Side-chain swaps in an antibody Fv against a DJ-1/PfpI family protein

The target is a DJ-1/PfpI family protein from Thermomonosporaceae, possibly just one domain of it: MRVAFVIYDGFQILDLTGPHEVFEATGRYECLVVGRRAGPVTASGGLRVHAPSGPDLAPESIDTLVVAGGAGVDEARGDAALVGWVARTARTARRVASVCSGALLLAEAGVLEGRRVTTHWGREEQLQV

The starting Fv is: VH: EVQLVESGAEVKKPGSSVKVSCMASGGTSGVNWISWVRQAPGQGLEWMGGINVFYGIANYAQKFQGRVTITADASTSTVYMELSSLRSEDTAVYYCARIGKEYLPSGIAYYLDVWGQGTTVTVSS VL: QSALTQPASLSGSPGQSITISCSGSSSDIGDGGSISWYQQHPGKAPKLIIYDASKRPSGVSDRLSGSKSGTTASLTISGLQAEDEADYYCSSNETLTNTVFGGGTKLTVL

Predicted starting complex, target first:
């Protein structure tokens, strides 16, 4: 199964690295990382992570979409290409989740309408729009 | 260079068990996932299962579920495969192999890039 | 029967090109699977020769090439030599724990 993690400059490093490690440890998931573009993405603490792809990533099926939070979310939700990719991907994904303020990016993409969405790491908290 | 060295050949009776070891040596950074693949005489390659060496989390092909156990000892860089309730059909060469991966814009490439020399297991009365 | 279908045997003359096919489902080849090819000489362990359908590991001859179209992957060997006589396996990985092998192709160089 494919899991896609959405990151952007100013994301919280644990919002990616925590869930990515959990999914990878099982060996049952192909864990993809998507930034605003292929290349380096700087976390809020200054560590740089290489995103292999941007919004032009086109695997035909994503089972689980996870959006990282962070202080950079306000700038990221203004990126039409990223928001558009999130919106398209969320239409066919079985599961959509966000960590912390990553829910704001899902809201900008129009994903939250009529859906139950988990907004906390390892705990359930539901957002209704 | 990473090398995988397997234990020696085994001759077993039906109904017994065999435990094959696979030790990583050389420049061993990046040995995170080991698979077991067997090949019966004159037959093709068959994936049996694999293990996350660091966490010890194993996954098995459905055909072998309940008969195979894969374990790891990270302190010795060694992985073990145990096959129980042996039958004559289990006569094969058993390979361990490292699963490598590469992140690409198109997705993730997976491949078996380092192979052990193989362990011959013969099951006969 | 294997989920990946290869011809059981092929033959060619020295200097010719030969292509080995590997057909599967959309999930194994078309959409999802990472395709690799392995060469196995008698009595030896398999050796990775192609990954990601078309990439060669360091040290693998440029006479070997791979491609994918639709639900078929292909391995092409140009300029056949005696050393190319071996068994060839395609493989698909959707994840680290979902590995499928083709039935294998015995290549004979006449």
């Amino acid at each position: 199964m494919r899991v896609a993690f959405v990151i952007y400059d100013g994301f919280q490093i644990l919002d990616l690295t925590g869930p990515h490690e959990v999914f990878e440890a099982t060996g049952r998931y192909e864990c993809l990382v998507v930034g605003r573009r292929a290349g380096p993405v700087t976390a809020s603490g200054g560590l740089r992570v290489h995103a292999p792809s941007g919004p032009d990533l086109a695997p035909e099926s994503i089972d689980t979409l996870v959006v990282a939070g962070g202080a950079g979310v306000d700038e990221a939700r203004g990126d039409a290409a990223l928001v558009g990719w999130v919106a398209r991907t969320a239409r066919t994904a079985r599961r959509v989740a966000s960590v912390c303020s990553g829910a704001l990016l899902l809201a900008e993409a129009g994903v939250l309408e009529g859906r139950r969405v988990t907004t906390h790491w390892g705990r359930e908290e539901q957002l209704q729009v | 260079e990473v090398q995988l060295v397997e234990s020696g050949a085994e001759v077993k009776k039906p109904g017994s068990s065999v435990k094959v070891s696979c030790m990583a040596s050389g420049g061993t950074s990046g040995v995170n996932w080991i698979s077991w693949v067997r090949q019966a005489p004159g037959q093709g390659l068959e994936w049996m299962g694999g293990i996350n060496v660091f966490y010890g989390i194993a996954n098995y092909a459905q055909k072998f579920q309940g008969r195979v156990t894969i374990t790891a000892d990270a302190s010795t860089s060694t992985v073990y495969m145990e096959l129980s309730s042996l039958r004559s059909e289990d006569t094969a060469v058993y390979y361990c192999a490292r699963i490598g991966k590469e992140y690409l814009p198109s997705g993730i490439a997976y491949y078996l890039d380092v192979w052990g020399q193989g362990t011959t297991v013969t099951v006969s009365s | 029967q294997s989920a990946l279908t290869q011809p059981a045997s092929l033959s060619g003359s020295p200097g010719q090109s030969i292509t080995i096919s590997c057909s599967g489902s959309s999930s194994d080849i078309g959409d999802g699977g990472s395709i690799s090819w392995y060469q196995q000489h008698p009595g030896k362990a398999p050796k990775l020769i192609i990954y990601d359908a078309s990439k060669r590991p360091s040290g693998v001859s440029d006479r070997l090439s791979g491609s994918k179209s639709g639900t078929t992957a292909s391995l092409t060997i140009s300029g056949l030599q005696a050393e190319d006589e071996a068994d060839y396996y395609c493989s698909s990985n959707e994840t680290l724990t979902n590995t499928v092998f083709g039935g294998g192709t015995k290549l004979t160089v006449l």

The site runs from a helix (E21 to T26) through a loop (G27, R28) into a strand (Y29 to L32), with R2 and the loop around P52 nearby. Antibody residues are marked HC (heavy chain) or LC (light chain) and numbered sequentially along each chain, while unmarked residues are the target's. All structures and effects here come from computation, with nothing measured at the bench.

Initially, HC W33 and CDR-H2 cover the end of the helix, and CDR-L3 grips the G27 backbone. In CDR-H3, HC K101 forms a salt bridge with E24 and HC I108 lies along the strand. LC D31 pairs with R2. Each round is compared with the baseline, the best design so far.

Round 1 tries HC N52W/Y103F/I108R with LC G32L, for a large predicted loss. No reliable pose emerges, so the new contacts are unknown. HC N52 had hydrogen-bonded to the A25 backbone, where tryptophan may be too bulky. HC F103 lacks the hydroxyl that likely bonded to E24, and HC R108 puts a charge against hydrophobic L32. Any of these could be responsible.

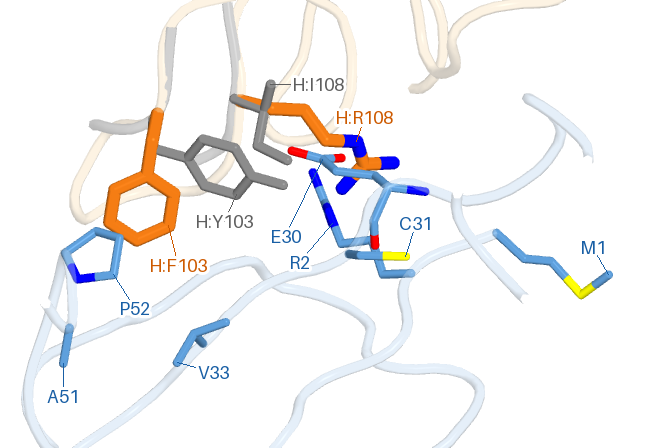
HC Y103F/I108R laid onto the baseline pose near E30, C31 and P52, with old side chains gray, new ones orange and target residues blue. Throughout, dashed lines are the polar contacts of just the one model drawn; the description keeps to bonds found in a majority of the models.

Round 2, HC Y55L/I108V with LC G32I/L96N, scores level with the baseline, which stays. HC L55 keeps the packing on A25 but loses the hydrogen bond to E21. The shorter HC V108 holds E30 without reaching L32, and HC N52 lets go of A25. A new hydrogen bond from LC N96 to E24 may offset these losses.

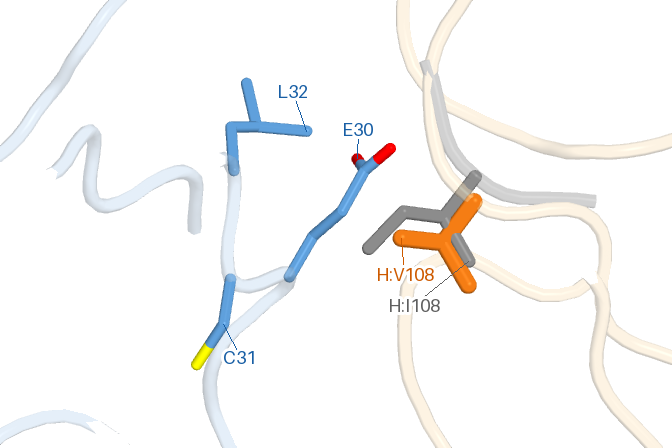
HC I108V beside E30, C31 and L32.

Round 3 pairs HC G107H with LC E94K, and predicted affinity is higher, making this the baseline. Both positions only graze E30, before and after. Replacing an acid with a base near that glutamate plausibly helps, and losing a glycine may stiffen CDR-H3. Elsewhere in that loop, HC P105 gains a backbone hydrogen bond to S53 while HC Y103 releases E24 and P52. Neither swap can be credited alone.

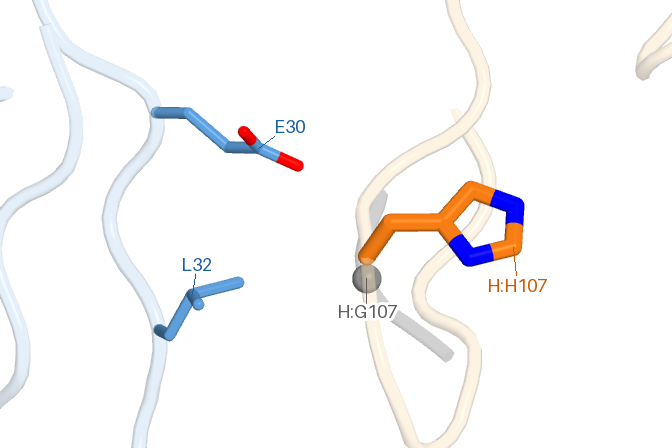
HC G107H beside E30 and L32.

With HC Y55H/Y110K, round 4 is expected to be a much weaker binder, and the model cannot place it with confidence. HC Y55 had bonded to E21 and packed on the helix, whereas HC Y110 only brushed Y29 and E30. Since leucine gave up the E21 bond in round 2 without a net loss, that bond alone is an unlikely explanation.

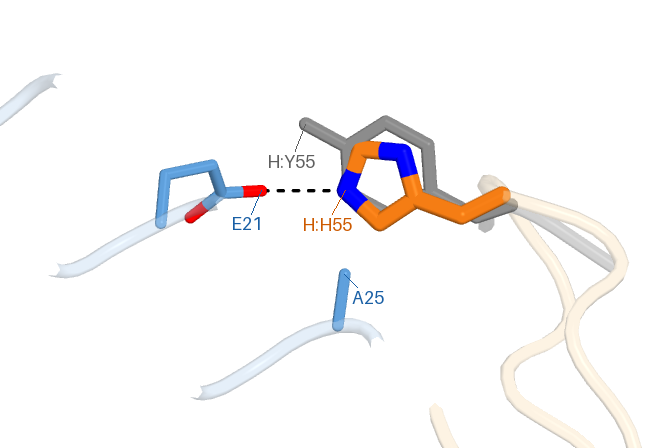
HC Y55H near E21 and A25.

Round 5 brings HC H107R/I108T and LC D31K/L96A, with no real predicted change, so the baseline stands. HC T108 trades packing on L32 for a hydrogen bond to the C31 backbone, and LC K31 bonds to R2 through its own backbone. Against that, HC R107 puts a positive charge near R2, and LC A96 loses leucine's hold on G27. The effects may cancel.

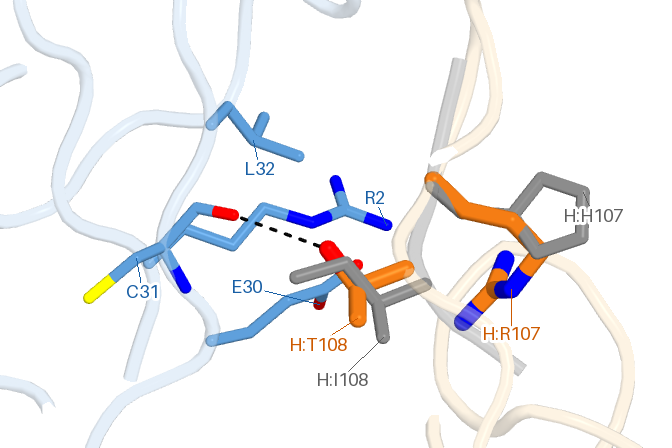
HC H107R/I108T with R2, E30, C31 and L32.

In round 6, HC N59Y/P105V plus LC T95S/T97I scores far below the baseline, with no dependable pose. All the replaced residues had been engaged: HC N59 with T26 and R28, HC P105 with S53 and L57, and both LC threonines with the G27 backbone. Isoleucine has no hydroxyl to offer that backbone, and tyrosine may not fit where asparagine did.

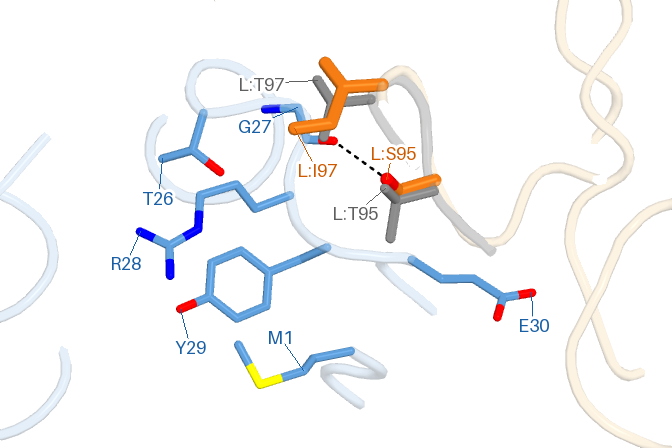
LC T95S/T97I along the target stretch from T26 to E30.

Round 7, LC G32Y/T95N/T97S/N98D, gives a predicted gain and becomes the baseline. Where glycine made no steady contact, LC Y32 packs on R2 and hydrogen-bonds to S61. LC N95 bonds to the backbone of R28 in place of G27 and packs on both. LC S97 keeps threonine's hydrogen bonds to G27, and LC D98 brings a complementary charge to the fringe of R28. The group seems to add reach while preserving the backbone grip.

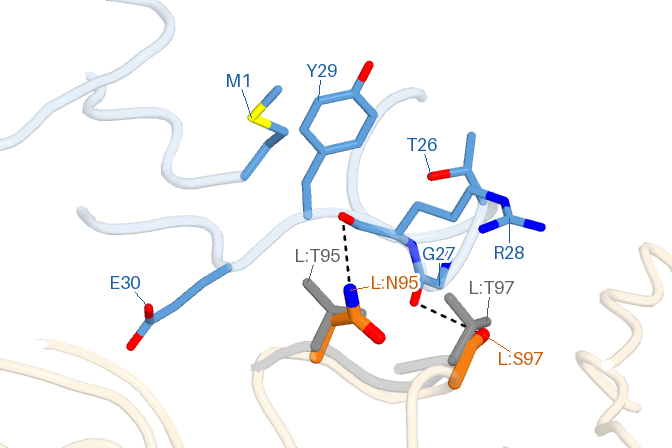
LC T95N/T97S beside G27, R28 and Y29.

For round 8, HC P105F/H107K/I108K with LC Y32L, predicted affinity is lower. HC K108 gains a salt bridge to E24 but stops packing on L32. HC F105 loses proline's contacts with S53 and L57, and LC L32 only skims R2 and S61. The salt bridge and some new contacts elsewhere in CDR-H3 apparently cannot make up for this.

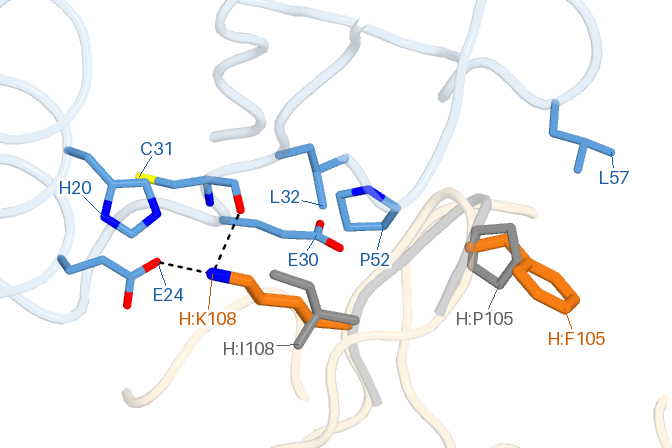
HC I108K/P105F with E24, E30, L32, P52 and L57.

Round 9 combines HC N59R/L104M/Y110F and LC D98Q, and the predicted loss is large. Without a trustworthy pose, charge is only a guess at the cause: arginine replaces a hydrogen-bond partner of R28 with a like charge, just as the nearby acid is removed. HC L104 and HC Y110 had made only glancing contact.

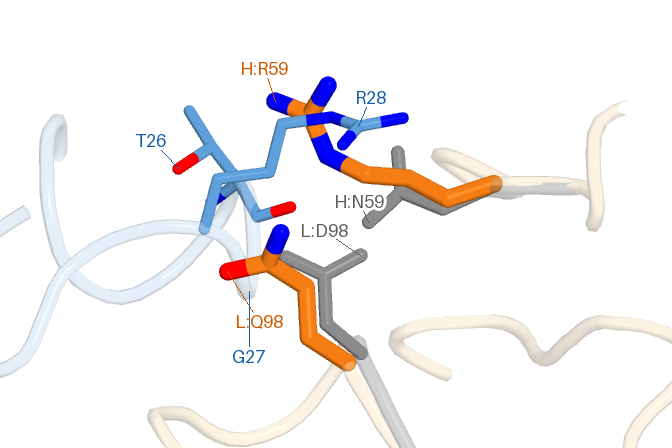
HC N59R and LC D98Q laid onto the baseline pose near T26, G27 and R28.

HC Y110H with LC D98S, in round 10, scores far below the baseline. HC H110 still brushes E30, LC S98 drifts from R28, and LC N95 stops packing on G27. These small changes do not explain so large a drop, though lost attraction to R28 or lost support for CDR-H3 could contribute.

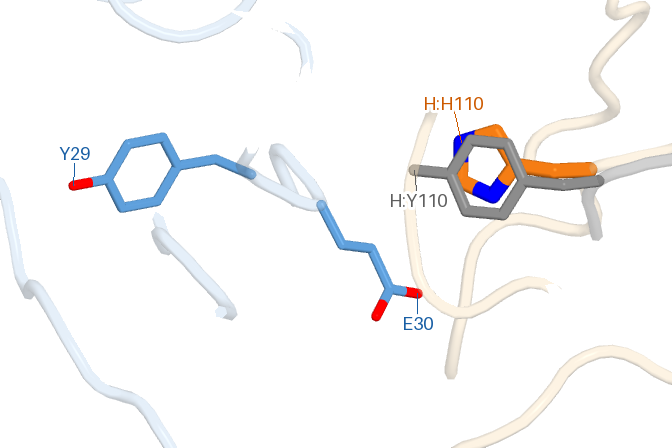
HC Y110H near Y29 and E30.

Round 11 tests HC N59Q/H107N/I108R with LC S97I, and predicted affinity is much lower. HC Q59 keeps asparagine's contacts. HC R108 forms a salt bridge with E24, but HC K101 loses its own, suggesting that the two compete. The backbone bond from HC position 108 to E30 also goes, as does the hold of HC P105 on S53 and L57. LC I97 retains the backbone-to-backbone bond with G27 but lacks serine's side-chain bond.

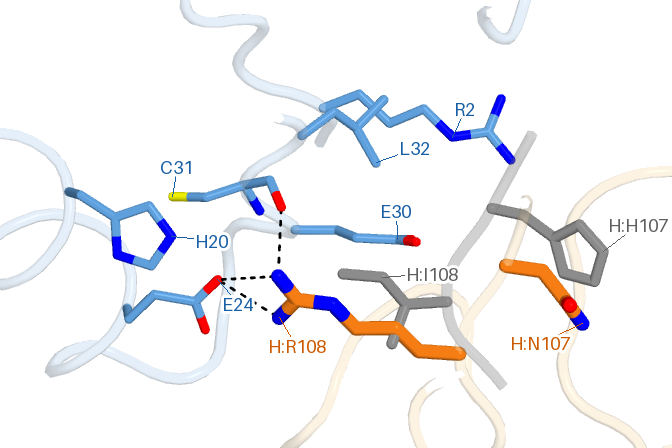
HC I108R/H107N with R2, E24, E30 and L32.

The round 12 variant, HC P105W/S106H, is expected to be a weaker binder. HC W105 leaves S53 and L57 to lie on A38. HC H106 makes more contact than serine did, packing on D56 and L57 and bonding to R2 through its backbone. As in round 8, a large aromatic seems a poor substitute for proline, which may set the shape of the loop.

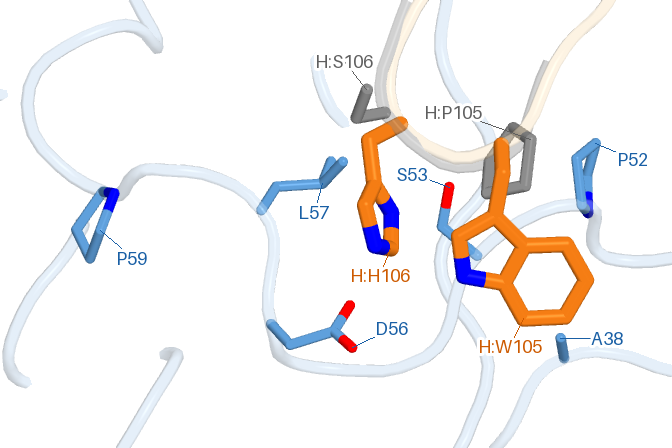
HC P105W/S106H among A38, S53, D56, L57 and P59.

Round 13 takes HC N59Q/S106E/H107Y with LC N95S and gives a large predicted loss, with the pose unresolved. LC N95 had packed on G27 and R28 and bonded to the R28 backbone, which the shorter serine may not reach. HC N59 is also disturbed, so the cause remains open.

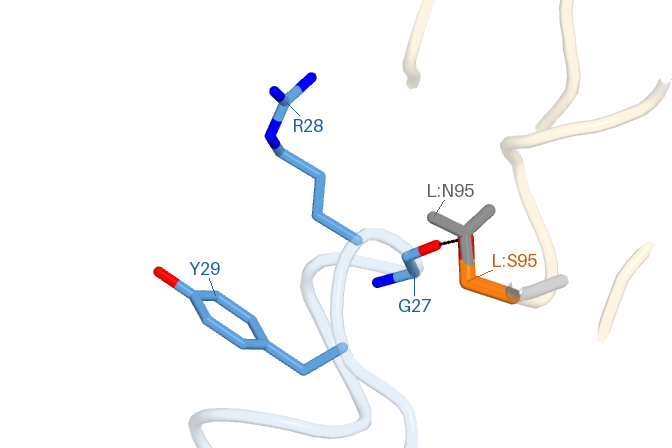
LC N95S beside G27, R28 and Y29.

Round 14, HC G100S/Y103T/L104T with LC G33A, scores above the baseline and replaces it. HC T103 packs on P52, whereas the tyrosine had come to only graze H20, E24 and C31. HC T104 stays peripheral, and LC Y32 exchanges its S61 bond for packing on P59. Neither former glycine makes steady contact, so any benefit there is probably indirect, perhaps through firmer loops.

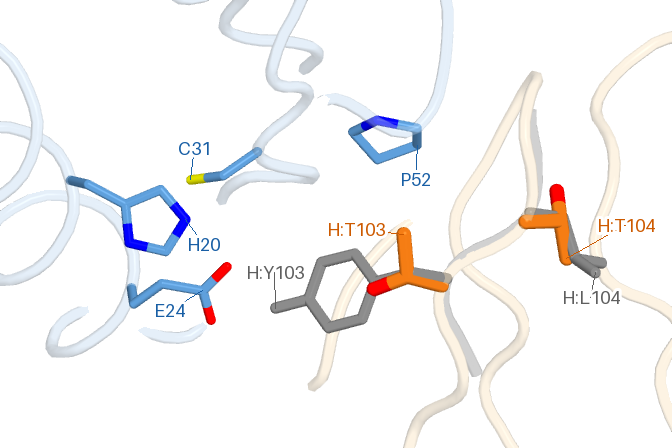
HC Y103T/L104T with H20, E24, C31 and P52.

In round 15, HC Y55N/H107Y with LC N95L/L96R is expected to be a far weaker binder, and no convincing pose is found. Leucine cannot make the side-chain bond that LC N95 made to the R28 backbone. Arginine adds a charge where LC L96 packed on G27, and HC N55 offers less surface to the helix than tyrosine.

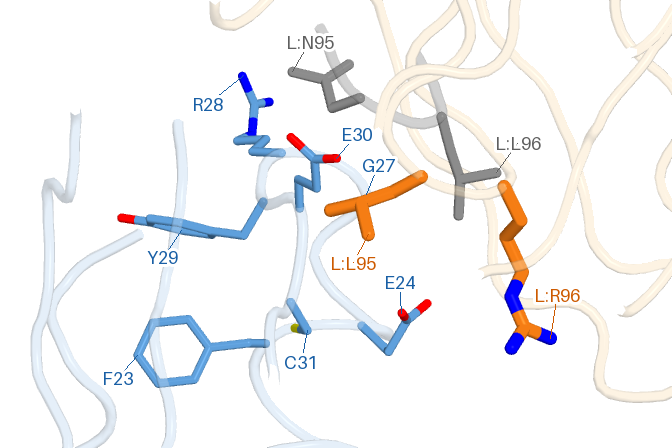
LC N95L/L96R near E24, G27, R28 and Y29.

The best design is the round 14 variant, carrying HC G100S/Y103T/L104T/G107H and LC G32Y/G33A/E94K/T95N/T97S/N98D. It scores far above the start, and in its confidently modelled interface LC D98 forms a salt bridge with R28 and HC Y110 packs on E30. Its sequence is: VH: EVQLVESGAEVKKPGSSVKVSCMASGGTSGVNWISWVRQAPGQGLEWMGGINVFYGIANYAQKFQGRVTITADASTSTVYMELSSLRSEDTAVYYCARISKETTPSHIAYYLDVWGQGTTVTVSS VL: QSALTQPASLSGSPGQSITISCSGSSSDIGDYASISWYQQHPGKAPKLIIYDASKRPSGVSDRLSGSKSGTTASLTISGLQAEDEADYYCSSNKNLSDTVFGGGTKLTVL

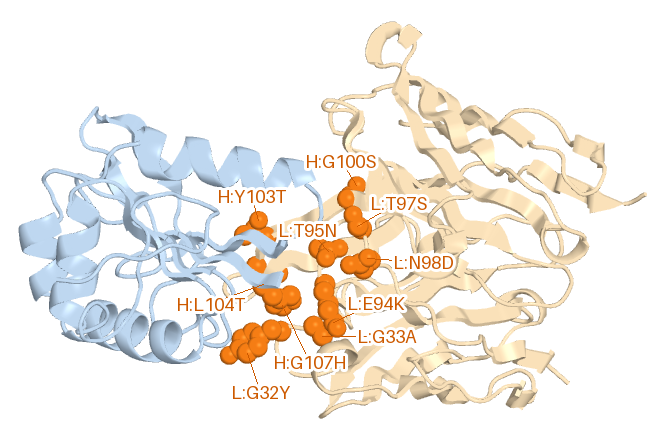
The final complex, with the target pale blue, the Fv pale orange and side chains that differ from the start as orange spheres.

Because swaps always come in groups, the preferences at single positions are inferences. The predictions favor compact polar residues against the exposed backbone from A25 to R28: asparagine at HC 52, HC 59 and LC 95, and serine or threonine at LC 97. Around them, HC W33, HC Y55, HC I57 and LC L96 supply packing, while lysine at HC 101 matches E24 and aspartate at LC 98 matches R28. Along the strand, the predictions favor a beta-branched residue at HC 108 that keeps the backbone bond to E30, with HC Y110 retained. At the edges they favor threonine at HC 103 against P52, proline at HC 105 against L57, and tyrosine at LC 32 over R2.

The swaps to avoid, seen only in rounds with predicted losses, are lysine or arginine at HC 108, isoleucine at LC 97, serine or leucine at LC 95, and the replacements tried for HC N59, HC P105, HC Y110 and LC D98.